# Minibinder design against peptidyl-prolyl cis-trans isomerase

The target is a peptidyl-prolyl cis-trans isomerase.

Target sequence: MPSGVVVQTLTKGTGPSPKASDSVKVHYRGTLTDGKEFDSSYKRGQPISFPLNRVIPCWTEGVQKMQVGGKAKLTCPAATAYGANGVPGTIPPNATLNFEVELLGIGG

Starting binder sequence: SIRRLERRVEETIEEIREIARRAYMLGEESEEDMRFIYEAAKAILEYEKTGSLEGLRELVAKSKVSSERAKRVKRKLRRLIRLAEELARERRRQ

Folding the sequences together gives this model.
Amino acid sequence: MPSGVVVQTLTKGTGPSPKASDSVKVHYRGTLTDGKEFDSSYKRGQPISFPLNRVIPCWTEGVQKMQVGGKAKLTCPAATAYGANGVPGTIPPNATLNFEVELLGIGG
Amino acid sequence: SIRRLERRVEETIEEIREIARRAYMLGEESEEDMRFIYEAAKAILEYEKTGSLEGLRELVAKSKVSSERAKRVKRKLRRLIRLAEELARERRRQ
């Protein structure tokens, strides 16, 4: 992809693909390139829902390539995630991030 | 109690970081509120590295926040400052 986002299908879903204007429901796990986990909805035991056009650009772009019921690995260059600022104490500056995303549904 | 206070400080920091991660991911805050959340994360890191509360105090005193997440962060920063001050007092006693 021109942005440098990579979407690697882990489980192909059987449902529709969302559009940027949709809300989606996901489980996810985020790791740094060295494998250190910085966030996980699985640890909280609750998926999250959000408008797809209101998240980091990596997710906006990458989740549209998925199908409901599917799981993918998203590789997010820093420019599509948290950039030069990072998230102090959690994500270093200019970090490439890996996300495992499970697309549970579309809709609010 | 030094151990109890240390645990409470650590727990409060983690609660703030959880809120911040959600705010960064979900994009529901204004630019002003996101700047506050970013500055809070920086001030916490400085406190962890140096023990200085100056950045945290200044941020709480000068910031106006509007979203519920930003308000929760501000409340927890005040709690963090109180706990950190108490921890410092307990360490001086020993």
């Amino acid at each position: 992809m021109p942005s440098g986002v990579v979407v690697q299908t882990l489980t192909k879903g059987t449902g529709p693909s969302p559009k940027a204007s949709d809300s989606v429901k996901v489980h996810y796990r985020g790791t740094l390139t060295d494998g250190k986990e910085f966030d996980s909805s699985y640890k909280r035991g609750q998926p999250i829902s959000f408008p797809l056009n209101r998240v980091i650009p990596c997710w906006t772009e990458g989740v549209q390539k998925m199908q409901v019921g599917g799981k993918a690995k998203l590789t997010c260059p820093a420019a599509t995630a948290y950039g030069a600022n990072g998230v102090p104490g959690t994500i270093p500056p200019n970090a490439t991030l890996n996300f495992e995303v499970e697309l549970l549904g579309i809709g609010g | 109690s030094i151990r109890r206070l240390e645990r409470r400080v650590e727990e409060t920091i983690e609660e703030i970081r959880e809120i911040a991660r959600r705010a960064y991911m979900l994009g529901e805050e204004s630019e002003e509120d996101m700047r506050f959340i970013y500055e809070a994360a920086k001030a916490i890191l400085e406190y962890e590295k140096t023990g200085s509360l100056e950045g945290l105090r200044e941020l709480v005193a000068k910031s106006k926040v509007s979203s519920e997440r930003a308000k929760r962060v501000k409340r927890k920063l005040r709690r963090l400052i109180r706990l950190a001050e108490e921890l410092a007092r307990e360490r001086r006693r020993q």

All structures and binding changes here come from a model's prediction of each variant's interface, not from measurement.

Design 1. Y38->Q changes helix 2 of the starting binder, the first reference, which the model cannot place reliably on the target. The variant is a poorer predicted binder. Its placement is also uncertain, so no contacts explain the drop.

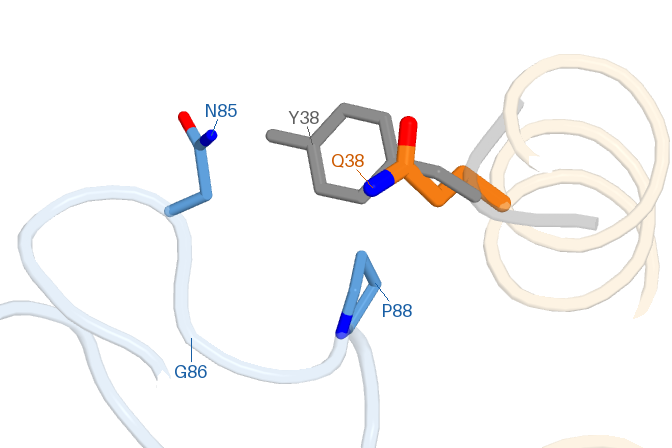
Y38->Q near target N85, G86 and P88, with the old side chain in gray, the new one in orange and target residues in blue. Dashes in these pictures mark polar contacts in a single prediction; a bond that most other predictions lack is treated as absent in the text.

Design 2. R17->Y replaces a helix 1 arginine whose contacts are still undefined. Computed binding goes up sharply, and this becomes the reference. The binder now has a defined position, with Y17 against target G89 and T90. The flat ring may help by resting on this loop, where glycine leaves the backbone exposed.

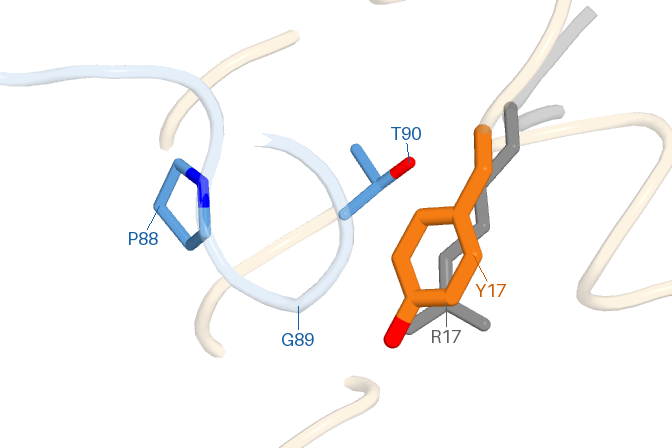
R17->Y with target P88, G89 and T90.

Design 3. A41->F enlarges a helix 2 residue that touches target P88. The design is predicted to bind much more weakly. The model no longer settles on a binding mode, possibly because a phenyl ring cannot fit where a methyl group meets the proline.

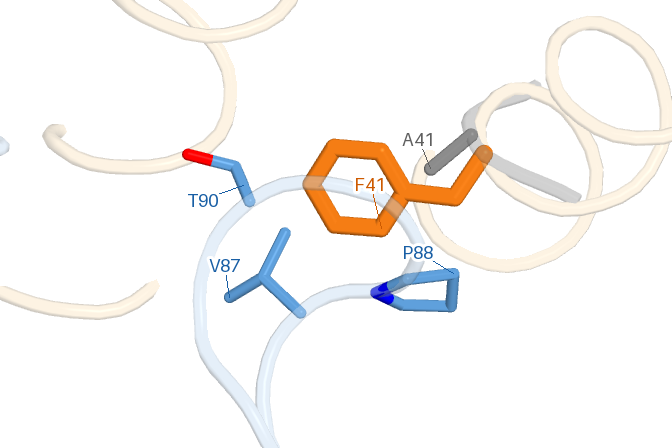
A41->F, superimposed on the earlier design's pose, with target V87, P88 and T90.

Design 4. R21->V shortens a helix 1 residue that lies against target F38, Y82, T90 and I91, and hydrogen bonds to T90 and the F38 backbone. The substitution is predicted to be neutral and is not kept. Valine touches target F38, D39, Y82 and V87, and retains the hydrogen bond from its own backbone to Y82. Compact nonpolar packing may offset the lost side-chain bonds.

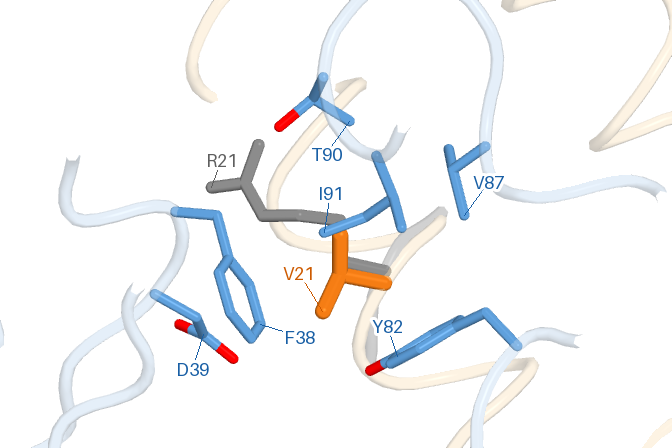
R21->V with target F38, D39, Y82, V87, T90 and I91.

Design 5. R22->K alters a helix 1 residue that rests against target R44, although both are positively charged. Computed binding falls steeply. The variant has no reliable placement, and the contacts do not explain why so conservative a change costs so much.

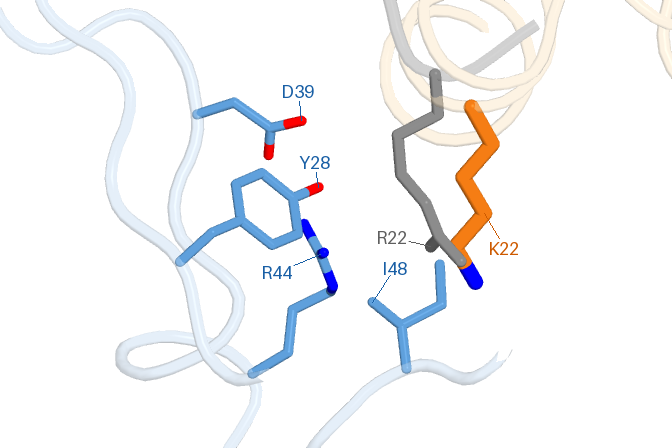
R22->K with target Y28, D39, R44 and I48.

Design 6. Y17->R, R21->V and M25->F are made together in helix 1. In the reference, Y17 touches target G89 and T90, R21 sits by target F38 and Y82, and M25 reaches target Y28, I56, W59 and F99. The combination is a far better predicted binder and becomes the reference. R17 touches target G89, while V21 meets target F38, D39, V87 and T90 and keeps its backbone bond to Y82. F25 lies against target I56 and W59, preserving methionine's backbone hydrogen bond to I56. Binder E18 loses both a salt bridge to target R44 and a like-charge approach to target D39. A phenyl ring plausibly suits the aromatic pocket, but M25->F is never tested alone, so the gain belongs to the set.

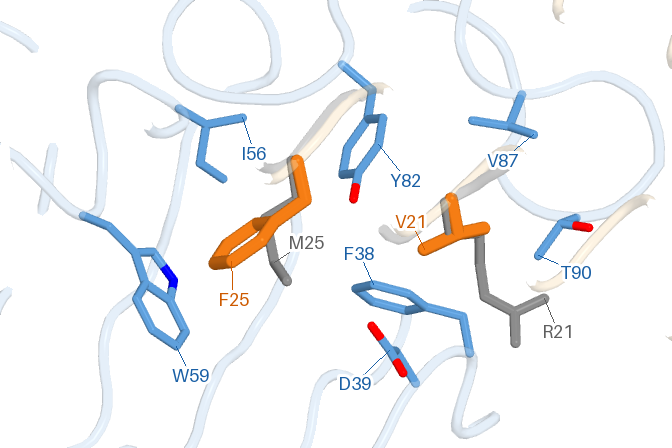
R21->V and M25->F with target F38, D39, I56, W59, Y82, V87 and T90.

Design 7. G27->R adds a side chain in the loop after helix 1, where glycine's backbone hydrogen bonds to target R54. The design is predicted to bind more tightly and takes over as the reference. R27 lies along target R54, V55 and P57, so its long side chain probably adds packing that glycine cannot offer.

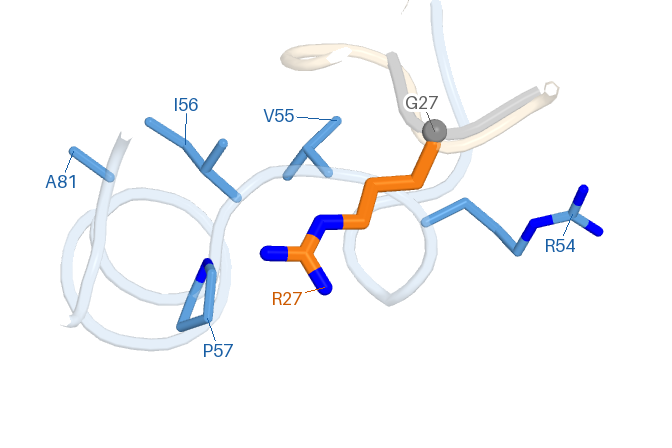
G27->R with target R54, V55, I56, P57 and A81.

Design 8. V21->Q replaces the valine that contacts target F38, D39, V87 and T90 and bonds to target Y82 through its backbone. This is expected to be a much weaker binder. Glutamine bonds to Y82 through its side chain instead and loses V87, while binder R22, Y24 and R27 each lose a contact. Arginine is tolerated here in an earlier background, so polarity alone is an unlikely cause. The missing backbone bond, which both arginine and valine make, may matter more.

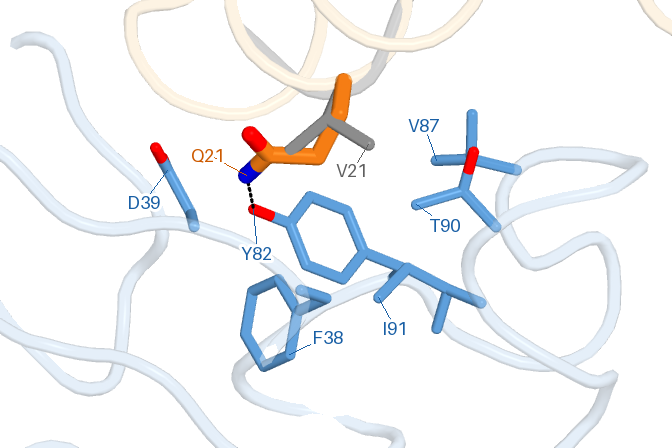
V21->Q with target F38, D39, Y82, V87, T90 and I91.

Design 9. Y38->R removes the helix 2 ring that rests on target N85 and P88. Computed binding goes down. Arginine only grazes those residues, and binder R27 loses contact with target R54. Aromatic rings stack well on proline, which may be why both arginine and glutamine fall short of tyrosine here.

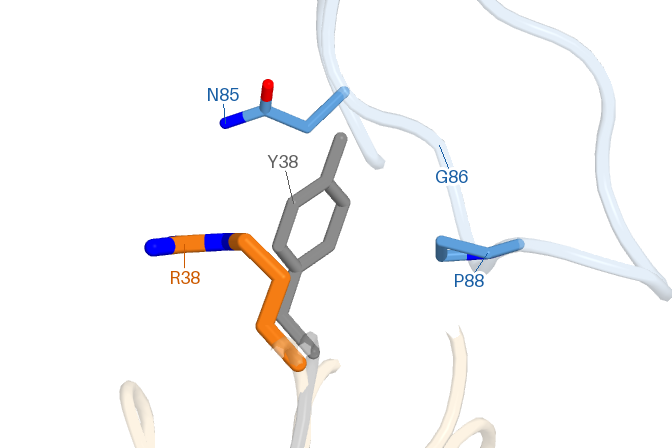
Y38->R with target N85, G86 and P88.

Design 10. R22->K is tried in the current reference, where the arginine still lies against target R44. Computed binding is essentially unchanged, and R22 stays. Lysine forms a salt bridge with target D39 and a hydrogen bond to target Y28, but these bring no net gain. The contrast with design 5 suggests that the effect depends on the surrounding interface.

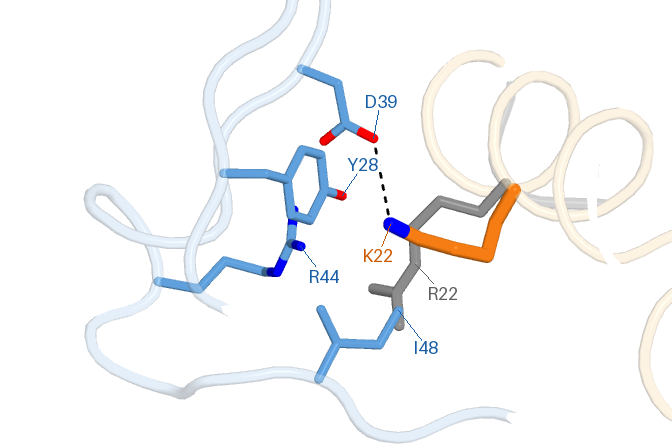
R22->K with target Y28, D39, R44 and I48.

Design 11. F25->W, L26->G and K42->N are combined. Beforehand, F25 contacts target V55, I56 and W59, loop residue L26 touches target F50, and K42 in helix 2 touches target P88. The set is predicted to be deleterious. W25 adds target F50, F99 and a hydrogen bond to Y82, but lacks the backbone bond to I56. G26 trades its packing for a backbone bond with target R54, and N42 still meets P88. Binder R27 loses target R54 and V55. A rearranged loop could explain the drop, though no single substitution can be blamed.

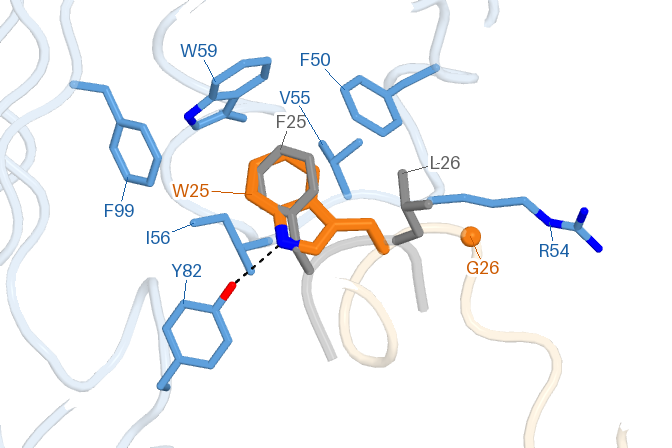
F25->W and L26->G with target F50, R54, V55, I56, W59, Y82 and F99.

Design 12. K42->W puts a large ring in place of the lysine touching target P88. The result is a poorer predicted binder. Tryptophan reaches only the same proline, while binder Y24 loses target I56 and binder R27 loses target R54. The bulk may shift the binder without gaining a new partner.

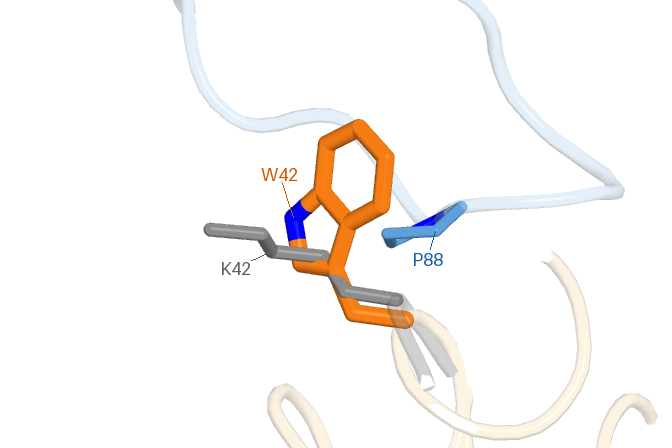
K42->W with target P88.

Design 13. L26->H changes the loop residue whose only target contact is F50. The substitution is predicted to be beneficial, giving a new reference. Histidine touches target F50, P51, R54 and V55, and binder F25 gains target F50 and F99, although binder R22, Y24 and R27 each give up a contact. The flat, polar ring probably suits this partly polar pocket rim and may help seat F25.

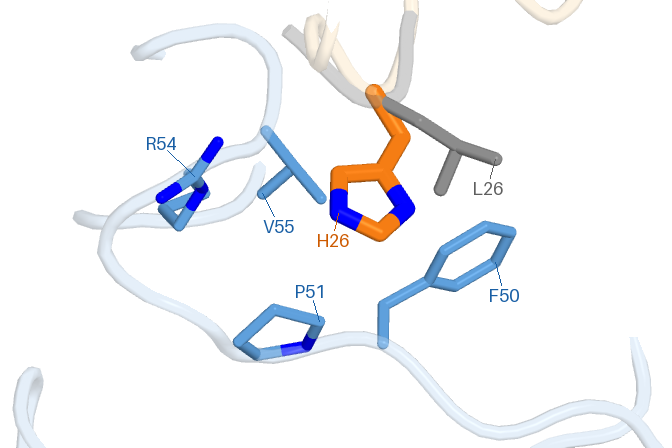
L26->H with target F50, P51, R54 and V55.

Design 14. F25->I replaces the ring enclosed by target F50, V55, I56, W59 and F99. The variant is predicted to bind far more weakly. Isoleucine keeps the backbone bond to I56 but packs against only W59 and F99, and binder H26 loses target P51, R54 and V55. The shorter, branched side chain seems to fill the pocket poorly.

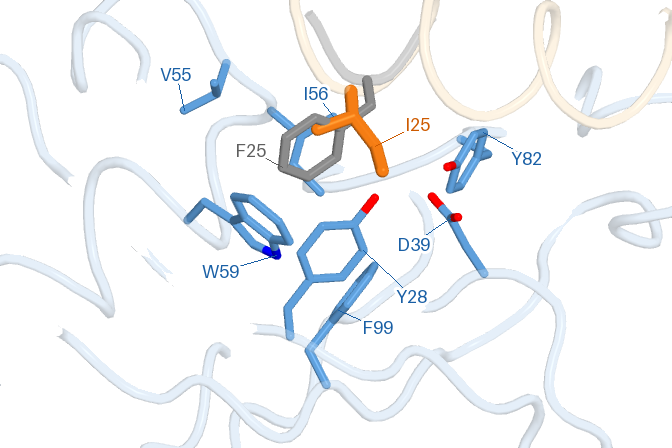
F25->I with target Y28, D39, V55, I56, W59, Y82 and F99.

Design 15. F25->Y adds a hydroxyl to that same enclosed ring. Computed binding drops sharply. Tyrosine touches only target Y28 and F99, and the backbone bond to target I56 disappears. The hydroxyl probably cannot be accommodated where phenylalanine sits, displacing the ring.

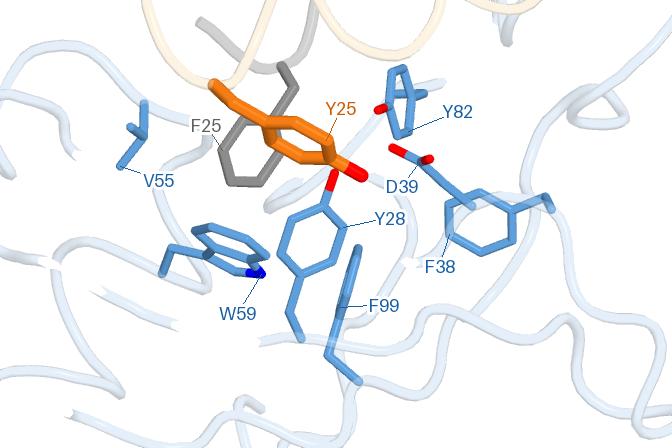
F25->Y with target Y28, F38, D39, V55, W59, Y82 and F99.

Design 16. L45->S shrinks a helix 2 residue that just brushes target P88 and G89. The change is predicted to be neutral and is not kept. Serine is equally peripheral, suggesting that this position contributes little.

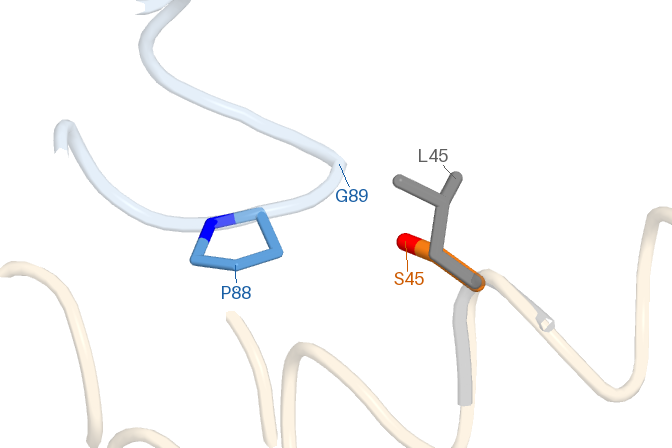
L45->S with target P88 and G89.

The best design overall is design 13, which carries R21->V, M25->F, L26->H and G27->R relative to the start. It is a far better predicted binder, with a confidently modelled interface.

Final binder sequence: SIRRLERRVEETIEEIREIAVRAYFHREESEEDMRFIYEAAKAILEYEKTGSLEGLRELVAKSKVSSERAKRVKRKLRRLIRLAEELARERRRQ

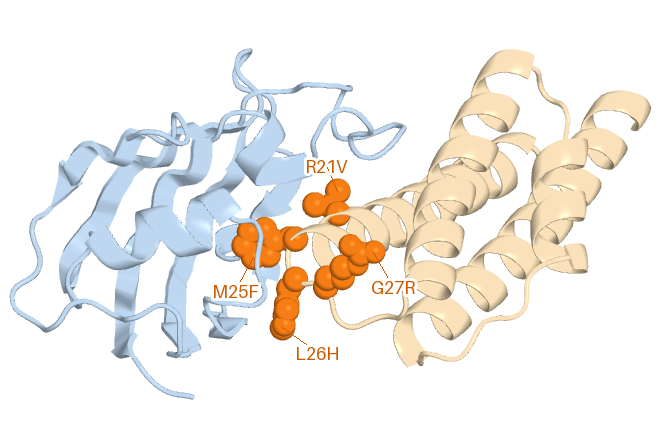
The final complex, with the target in pale blue, the binder in pale orange and side chains that differ from the start as orange spheres.

The predictions favor an interface centered on the end of helix 1 and the following loop. Binder position 25 does best with phenylalanine, filling the pocket of target F50, V55, I56, W59 and F99 while its backbone bonds to I56. Histidine at 26 covers the rim, and arginine is preferred to glycine at 27, although its final contacts are backbone bonds to target R54. Valine at 21 packs against target F38, V87 and T90 and bonds through its backbone to Y82, which binder Y24 also touches. On helix 2, the predictions favor tyrosine at 38, small alanine at 41 and lysine at 42 around target P88. They argue against isoleucine or tyrosine at 25, glutamine at 21, glutamine or arginine at 38, and bulky rings at 41 or 42. Preferences at 17 and 22 appear to depend on context, and 45 tolerates a small polar residue.